Q: A tryptophan sits on a strand of this site, with helices rich in lysine and arginine nearby. The target is the KRR1 small subunit processome component second KH domain-containing protein from unclassified Candidatus Micrarchaeota, and the design is a 90-residue minibinder.

Target: MGLLVVSPRRVAALKSAREKIEEATGVKVEVKDDGSVSFAGDEGAAWTALQICRAIGYGFLPKQALKLTGDDYFLEVVDLREAFKGNEKKMKRYKARVIGEKGKAKENIQELSGAWVSIFEEDVAILGKYADLQAAKTAVYKLLEGREHATVYAFLEAKRKQGELS

Starting binder: MSEKEKIKKELLRLAKEAIEEAFKTKDPEIIAKTIALAQAIADLGLEEIYKLAEDAMERMEKELGWEIEDYQVTKDEDGGKVEVSVILRR

Folding the sequences together gives this model.
Amino acid sequence: MGLLVVSPRRVAALKSAREKIEEATGVKVEVKDDGSVSFAGDEGAAWTALQICRAIGYGFLPKQALKLTGDDYFLEVVDLREAFKGNEKKMKRYKARVIGEKGKAKENIQELSGAWVSIFEEDVAILGKYADLQAAKTAVYKLLEGREHATVYAFLEAKRKQGELS
Amino acid sequence: MSEKEKIKKELLRLAKEAIEEAFKTKDPEIIAKTIALAQAIADLGLEEIYKLAEDAMERMEKELGWEIEDYQVTKDEDGGKVEVSVILRR
């Protein structure tokens, strides 16, 4: 099973986590210096290992990424280059809106939704249980559309009060 | 030893010293921020610093009962400032 390519900047993080991933999945994982990652083992387990490595590649901690061994955690990625058609000024500005001053916007989205959010290069990756992840993804898109932060937090608060999130 | 390897060795030594000094404070926020900075530096391809940071995270849990749930390292456009925020769980 399958090839994954991660940013070369994340190769060291993957190599550091390799043994934990192999222990958790039973799959052999090979990480090359160019960011190529290959998997050998049961196909279902290899898919799980690939998703864990993908998450680490997007900047998540190994402890966060290893939640993907459970069937109730998911990883989704918002590609800013695709969303803004490569417009570097817009990508930088809207990436900054997702992070927020001193990281506060990212922190608020995580706290209110229950999902983790990682901003790495031109991607916003989201990791969490399905409902949490979908709410966080919607919040990210609202920020990318230019909505005010307070409006986005009110959306998440409403979902939380209705018991729709973890 | 190449110049790159001398720099890597010095960075590892400095990271180890910084982590030990942070643990002397017994302040979970200072310790967690130091670990987060070490990991950000390790993203430059310094695998041994990742291992050092991971060991420090485990030590923080065992010795102080705090877990690093998440962190963010941000570099200001002004070229000299690095901001670190951490989320801790007990």

What are the binder's substitutions judged on?

A: All structures and outcomes are computed estimates, and no experiment supports them. Each step is compared with the template, the best design so far.

Q: What does Q39→M do in the binder's second helix?

A: Predicted affinity rises. The starting design has no reliable placement on the target, whereas M39 now rests against target L61. A nonpolar side chain plausibly suits that leucine better than an amide does. M39 enters the template.

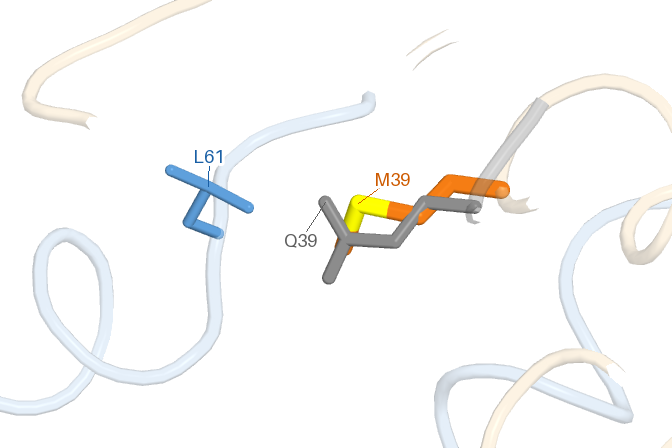
Q39→M beside target L61, with the old side chain gray, the new one orange and target residues blue. Throughout, dashed lines are the polar contacts of just the one model drawn; only those that persist from model to model count as bonds in the text.

Q: And E69→I, on the first strand?

A: It is predicted to strengthen binding, and is kept. The backbone hydrogen bond to target Q64 persists, while I69 and its neighbor D70 both gain contact with the target's tryptophan, W116. Covering that ring may explain the gain.

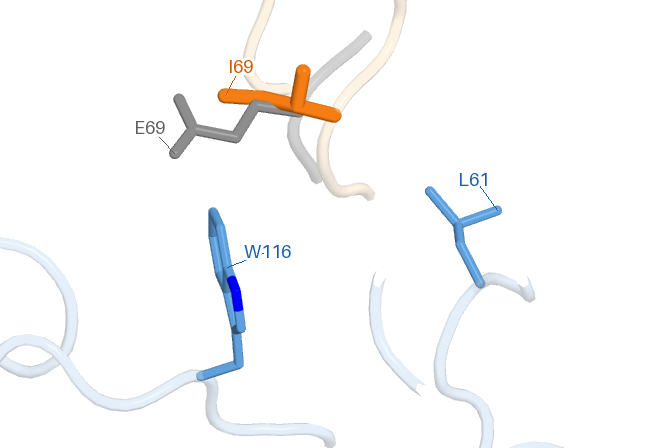
E69→I with target L61 and W116.

Q: What about E54→T in the third helix, with E77→Y in a loop?

A: The predicted effect is negative, so the template stands. Binder E54 hydrogen-bonds to target S16 and E77 grazes target K92, but the variant cannot be placed with confidence. Neither substitution can be blamed alone.

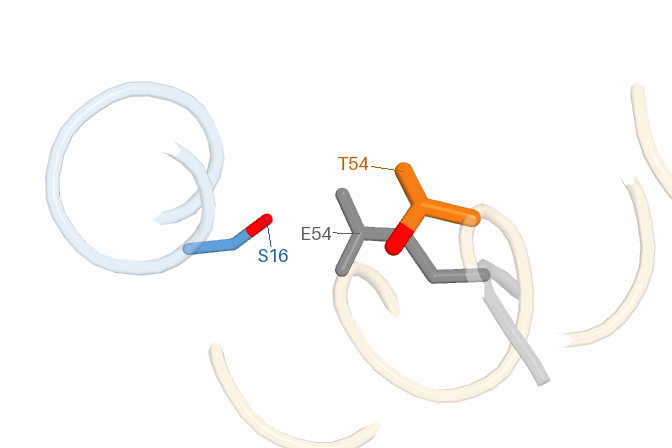
E54→T with target S16.

Q: How does S85→N fare on the second strand?

A: It is predicted to be helpful, and carries forward. Serine only skims target K102 and G103, while asparagine lies against them, probably because a larger side chain reaches that loop more easily.

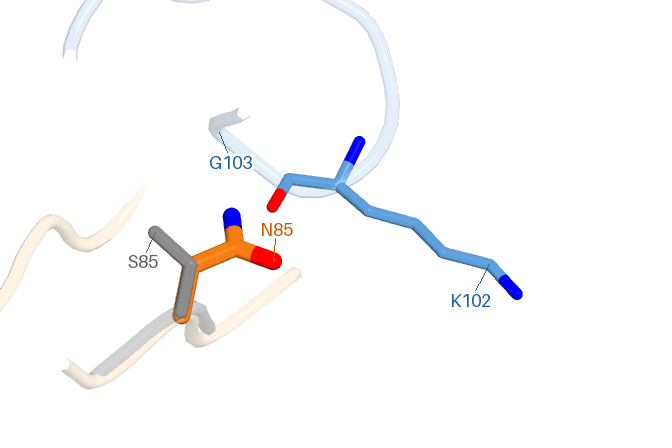
S85→N beside target K102 and G103.

Q: Suppose D43→E in the second helix comes with D70→S on the first strand?

A: The pair is predicted to be advantageous, and both stay. The longer E43 retains contact with target R9 and a salt bridge to R10, and now bridges to R9 too. S70 simply hydrogen-bonds to target K106, giving up aspartate's salt bridge there, its hydrogen bonds to Q64 and Q110, and its contact with W116. Binder M57 also replaces M39 against target L61. Engaging both arginines may outweigh the losses, though the credit cannot be divided.

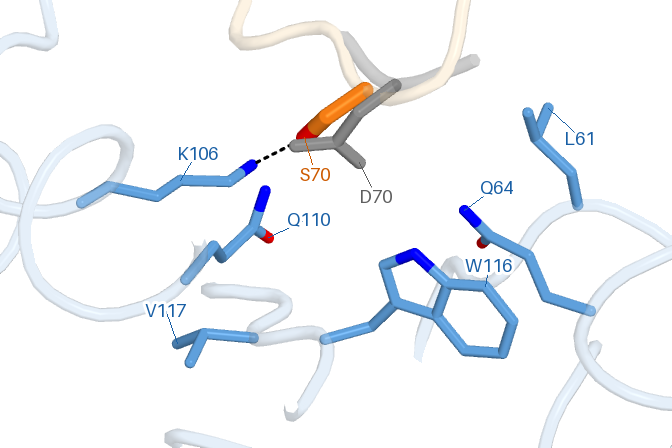
D70→S with target L61, Q64, K106, Q110, W116 and V117.

Q: What follows from I68→T on the first strand?

A: Predicted affinity falls, and I68 remains. Either side chain only brushes target L61, so the contacts do not explain the difference.

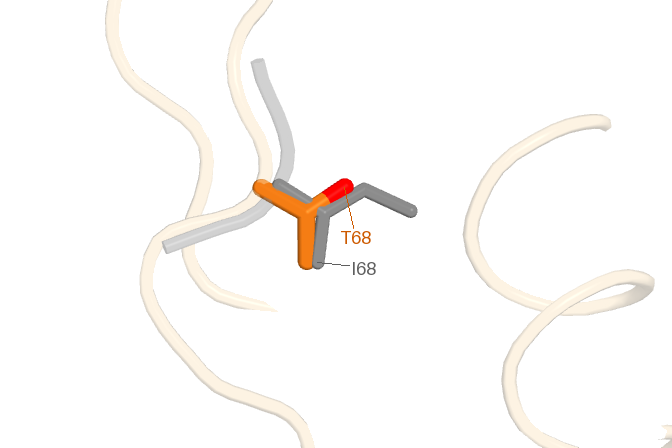
I68→T, with no target residue near enough to draw.

Q: And I69→D together with N85→I?

A: The predicted effect is positive, making this the template. D69 keeps the backbone hydrogen bond to target Q64 and adds hydrogen bonds to W116, one through the backbone. I85 meets target K102 and G103 as asparagine does. Binder S70 switches from target K106 to Q110, and binder M39 returns to target L61, while binder E61 loses a salt bridge to target K63. The tryptophan bonds could be responsible, but neither substitution is isolated.

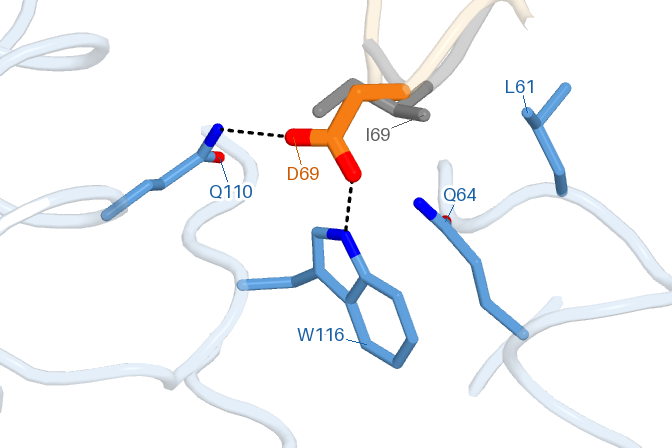
I69→D with target L61, Q64, Q110 and W116.

Q: What does Q72→I do on the first strand?

A: It is predicted to be tolerated, with no real gain, so Q72 stays. Isoleucine still touches target I99 and K106, but cannot make glutamine's hydrogen bonds to K106 and the I119 backbone. New contacts elsewhere, including a bond from binder S70 to target K106, may compensate.

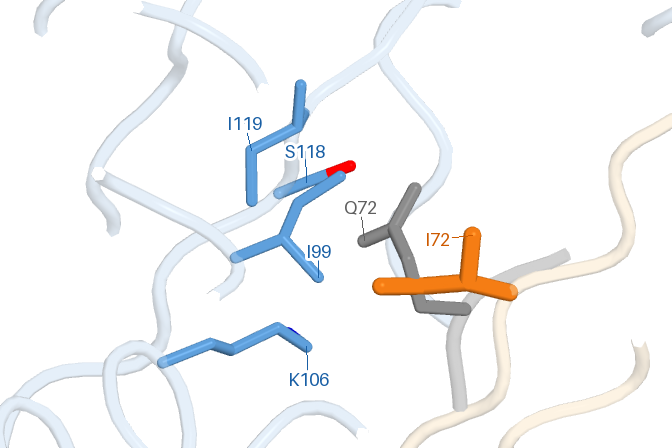
Q72→I among target I99, K106, S118 and I119.

Q: How about two tryptophans, E43→W and E77→W?

A: They are predicted to weaken binding greatly, and are dropped. W43 still leans on target R9 but forfeits the salt bridges to R9 and R10. W77 loses glutamate's contact with target K92. Removing acids that face basic residues is the likely cost.

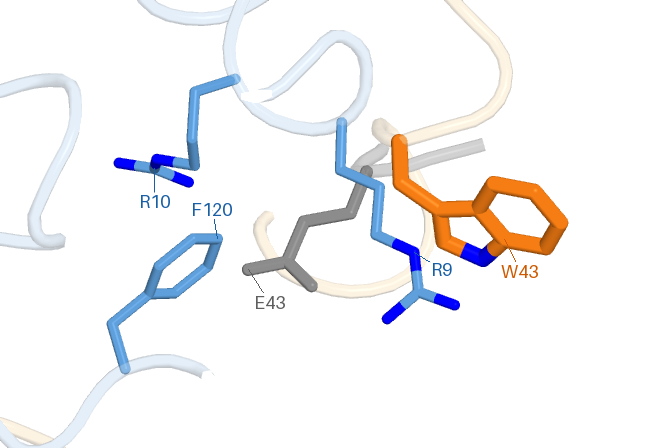
E43→W with target R9, R10 and F120.

Q: And the neighboring pair A42→I and E43→D?

A: Predicted affinity falls steeply, and neither is kept. I42 loses alanine's faint contact with target A12. D43 hardly reaches target R9 and forms no salt bridge. Charge alone seems insufficient, although aspartate does bridge to target R10 in an earlier template, so the bulkier I42 may share the blame.

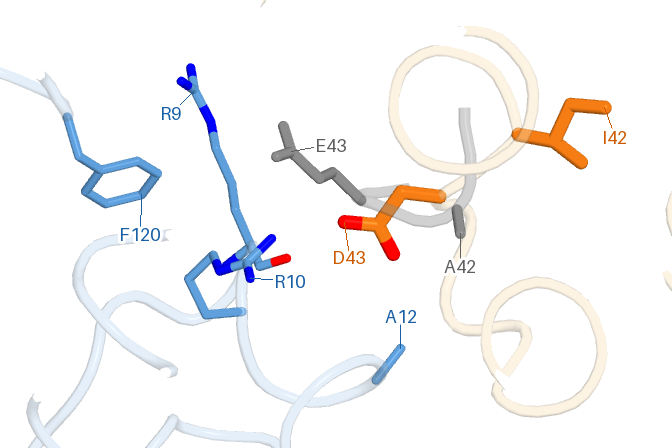
E43→D and A42→I with target R9, R10, A12 and F120.

Q: What if E77→W is paired with I85→W?

A: That is predicted to be damaging, leaving the template as it is. W77 again lets go of target K92. W85 stays against target K102 and G103, but binder Q72 loses packing against target K106 and I119, as does binder I87 against K106. The large ring may unsettle its neighbors, though its effect is not separated from that of W77.

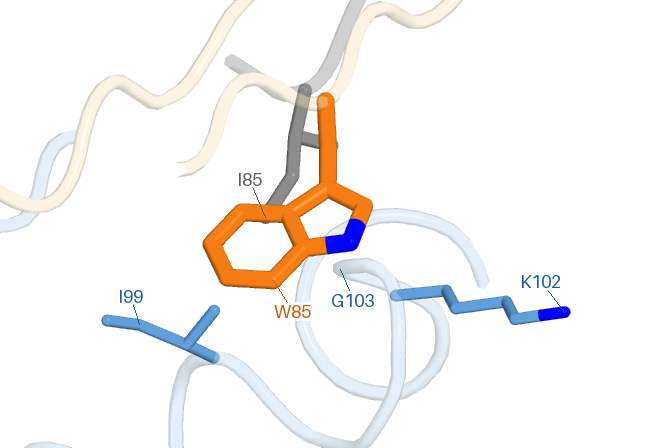
I85→W with target I99, K102 and G103.

Q: What comes of L46→I, in a loop?

A: Predicted affinity is essentially unchanged, and L46 is retained. Both isomers make only glancing contact with target A12, and an added hydrogen bond from binder S70 to target K106 brings no evident benefit.

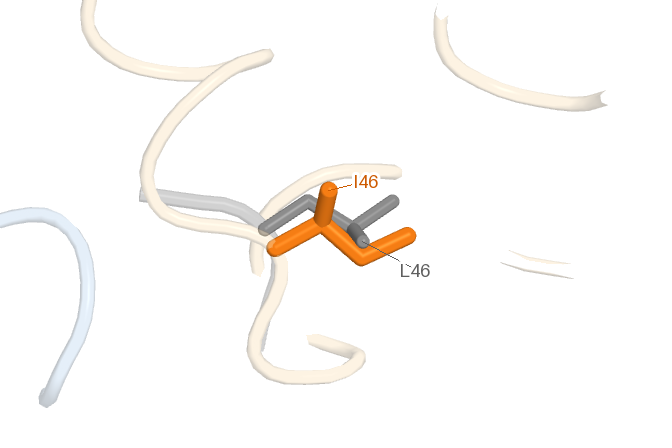
L46→I, with no target residue within drawing distance.

Q: And K9→E in the first helix, with E54→M?

A: Together they are predicted to strengthen binding, and both join the template. Binder position 9 has no lasting target contact either way. M54 trades the hydrogen bond to target S16 for packing against target P62, while binder E47 and K51 settle against that serine. Methionine may suit the nonpolar proline ring, though E9 could contribute through overall charge.

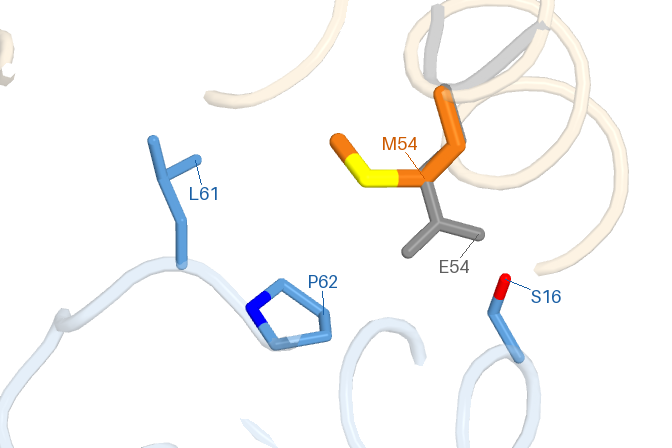
E54→M with target S16, L61 and P62.

Q: What about M57→E in the third helix, with Q72→E?

A: The combination is predicted to be harmful and is set aside. E57 exchanges contact with target L61 for a salt bridge to K63. E72 bridges to target K106 but loses hold of I119. Backbone hydrogen bonds from binder I68 to target K63 and from binder D69 to target W116 also disappear. The new charge pairs apparently cannot repay those losses.

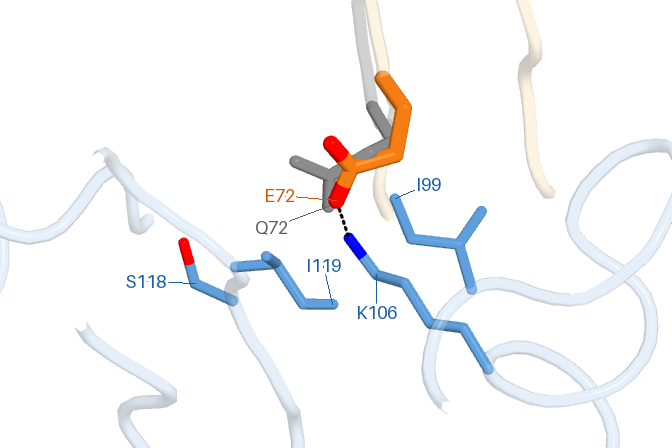
Q72→E among target I99, K106, S118 and I119.

Q: How do Y71→F and I87→L fare, one on each strand?

A: Their predicted effect is negative, so neither is adopted. F71 still lies against target L61 and adds a backbone hydrogen bond to K106, while L87 preserves contact with target K106 and E107. The cost may lie elsewhere: binder I68 loses its backbone bond to target K63, binder E77 loses packing against target K92, and binder K75 approaches the like-charged target R9.

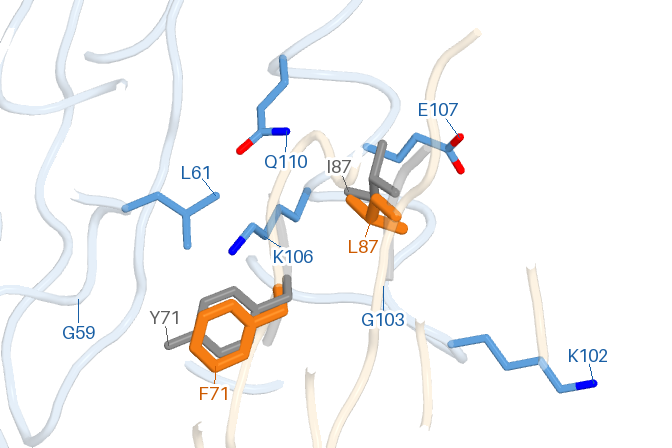
I87→L and Y71→F with target residues including L61, K106, E107 and Q110.

Q: Which design comes out best overall?

A: The one carrying K9→E, Q39→M, D43→E, E54→M, E69→D, D70→S and S85→I relative to the start. Its predicted affinity is far higher, and its interface is modelled with confidence.

Final binder: MSEKEKIKEELLRLAKEAIEEAFKTKDPEIIAKTIALAMAIAELGLEEIYKLAMDAMERMEKELGWEIDSYQVTKDEDGGKVEVIVILRR

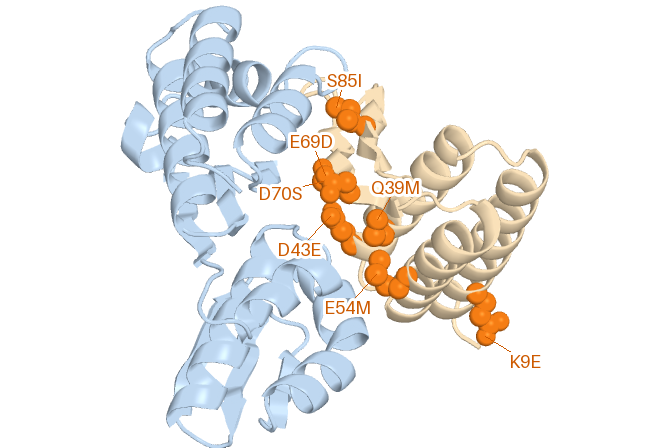
The final complex, with the target pale blue, the binder pale orange and side chains that differ from the start as orange spheres.

Q: So what does this target want from a binder?

A: The predictions favor nonpolar cover for target L61 and P62, supplied by binder M39, Y50, M54, M57 and Y71. They also favor well-placed acids: binder E43 at target R9 and R10, with binder E67 and E77 at target K63 and K92.

Along the binder's first strand, I68 and D69 make backbone hydrogen bonds to target K63, Q64 and W116, a small polar S70 meets target Q110, and position 72 accepts glutamine or isoleucine. On the second, medium-sized I85 and I87 cover target K102, G103, K106 and E107.

The predictions disfavor threonine at binder position 68. They also disfavor combinations that shorten or remove the acid at 43, put large aromatics at 77 or 85, or trade packing and backbone bonds for extra salt bridges. Even conservative swaps at 71 and 87 are, together, predicted to weaken binding.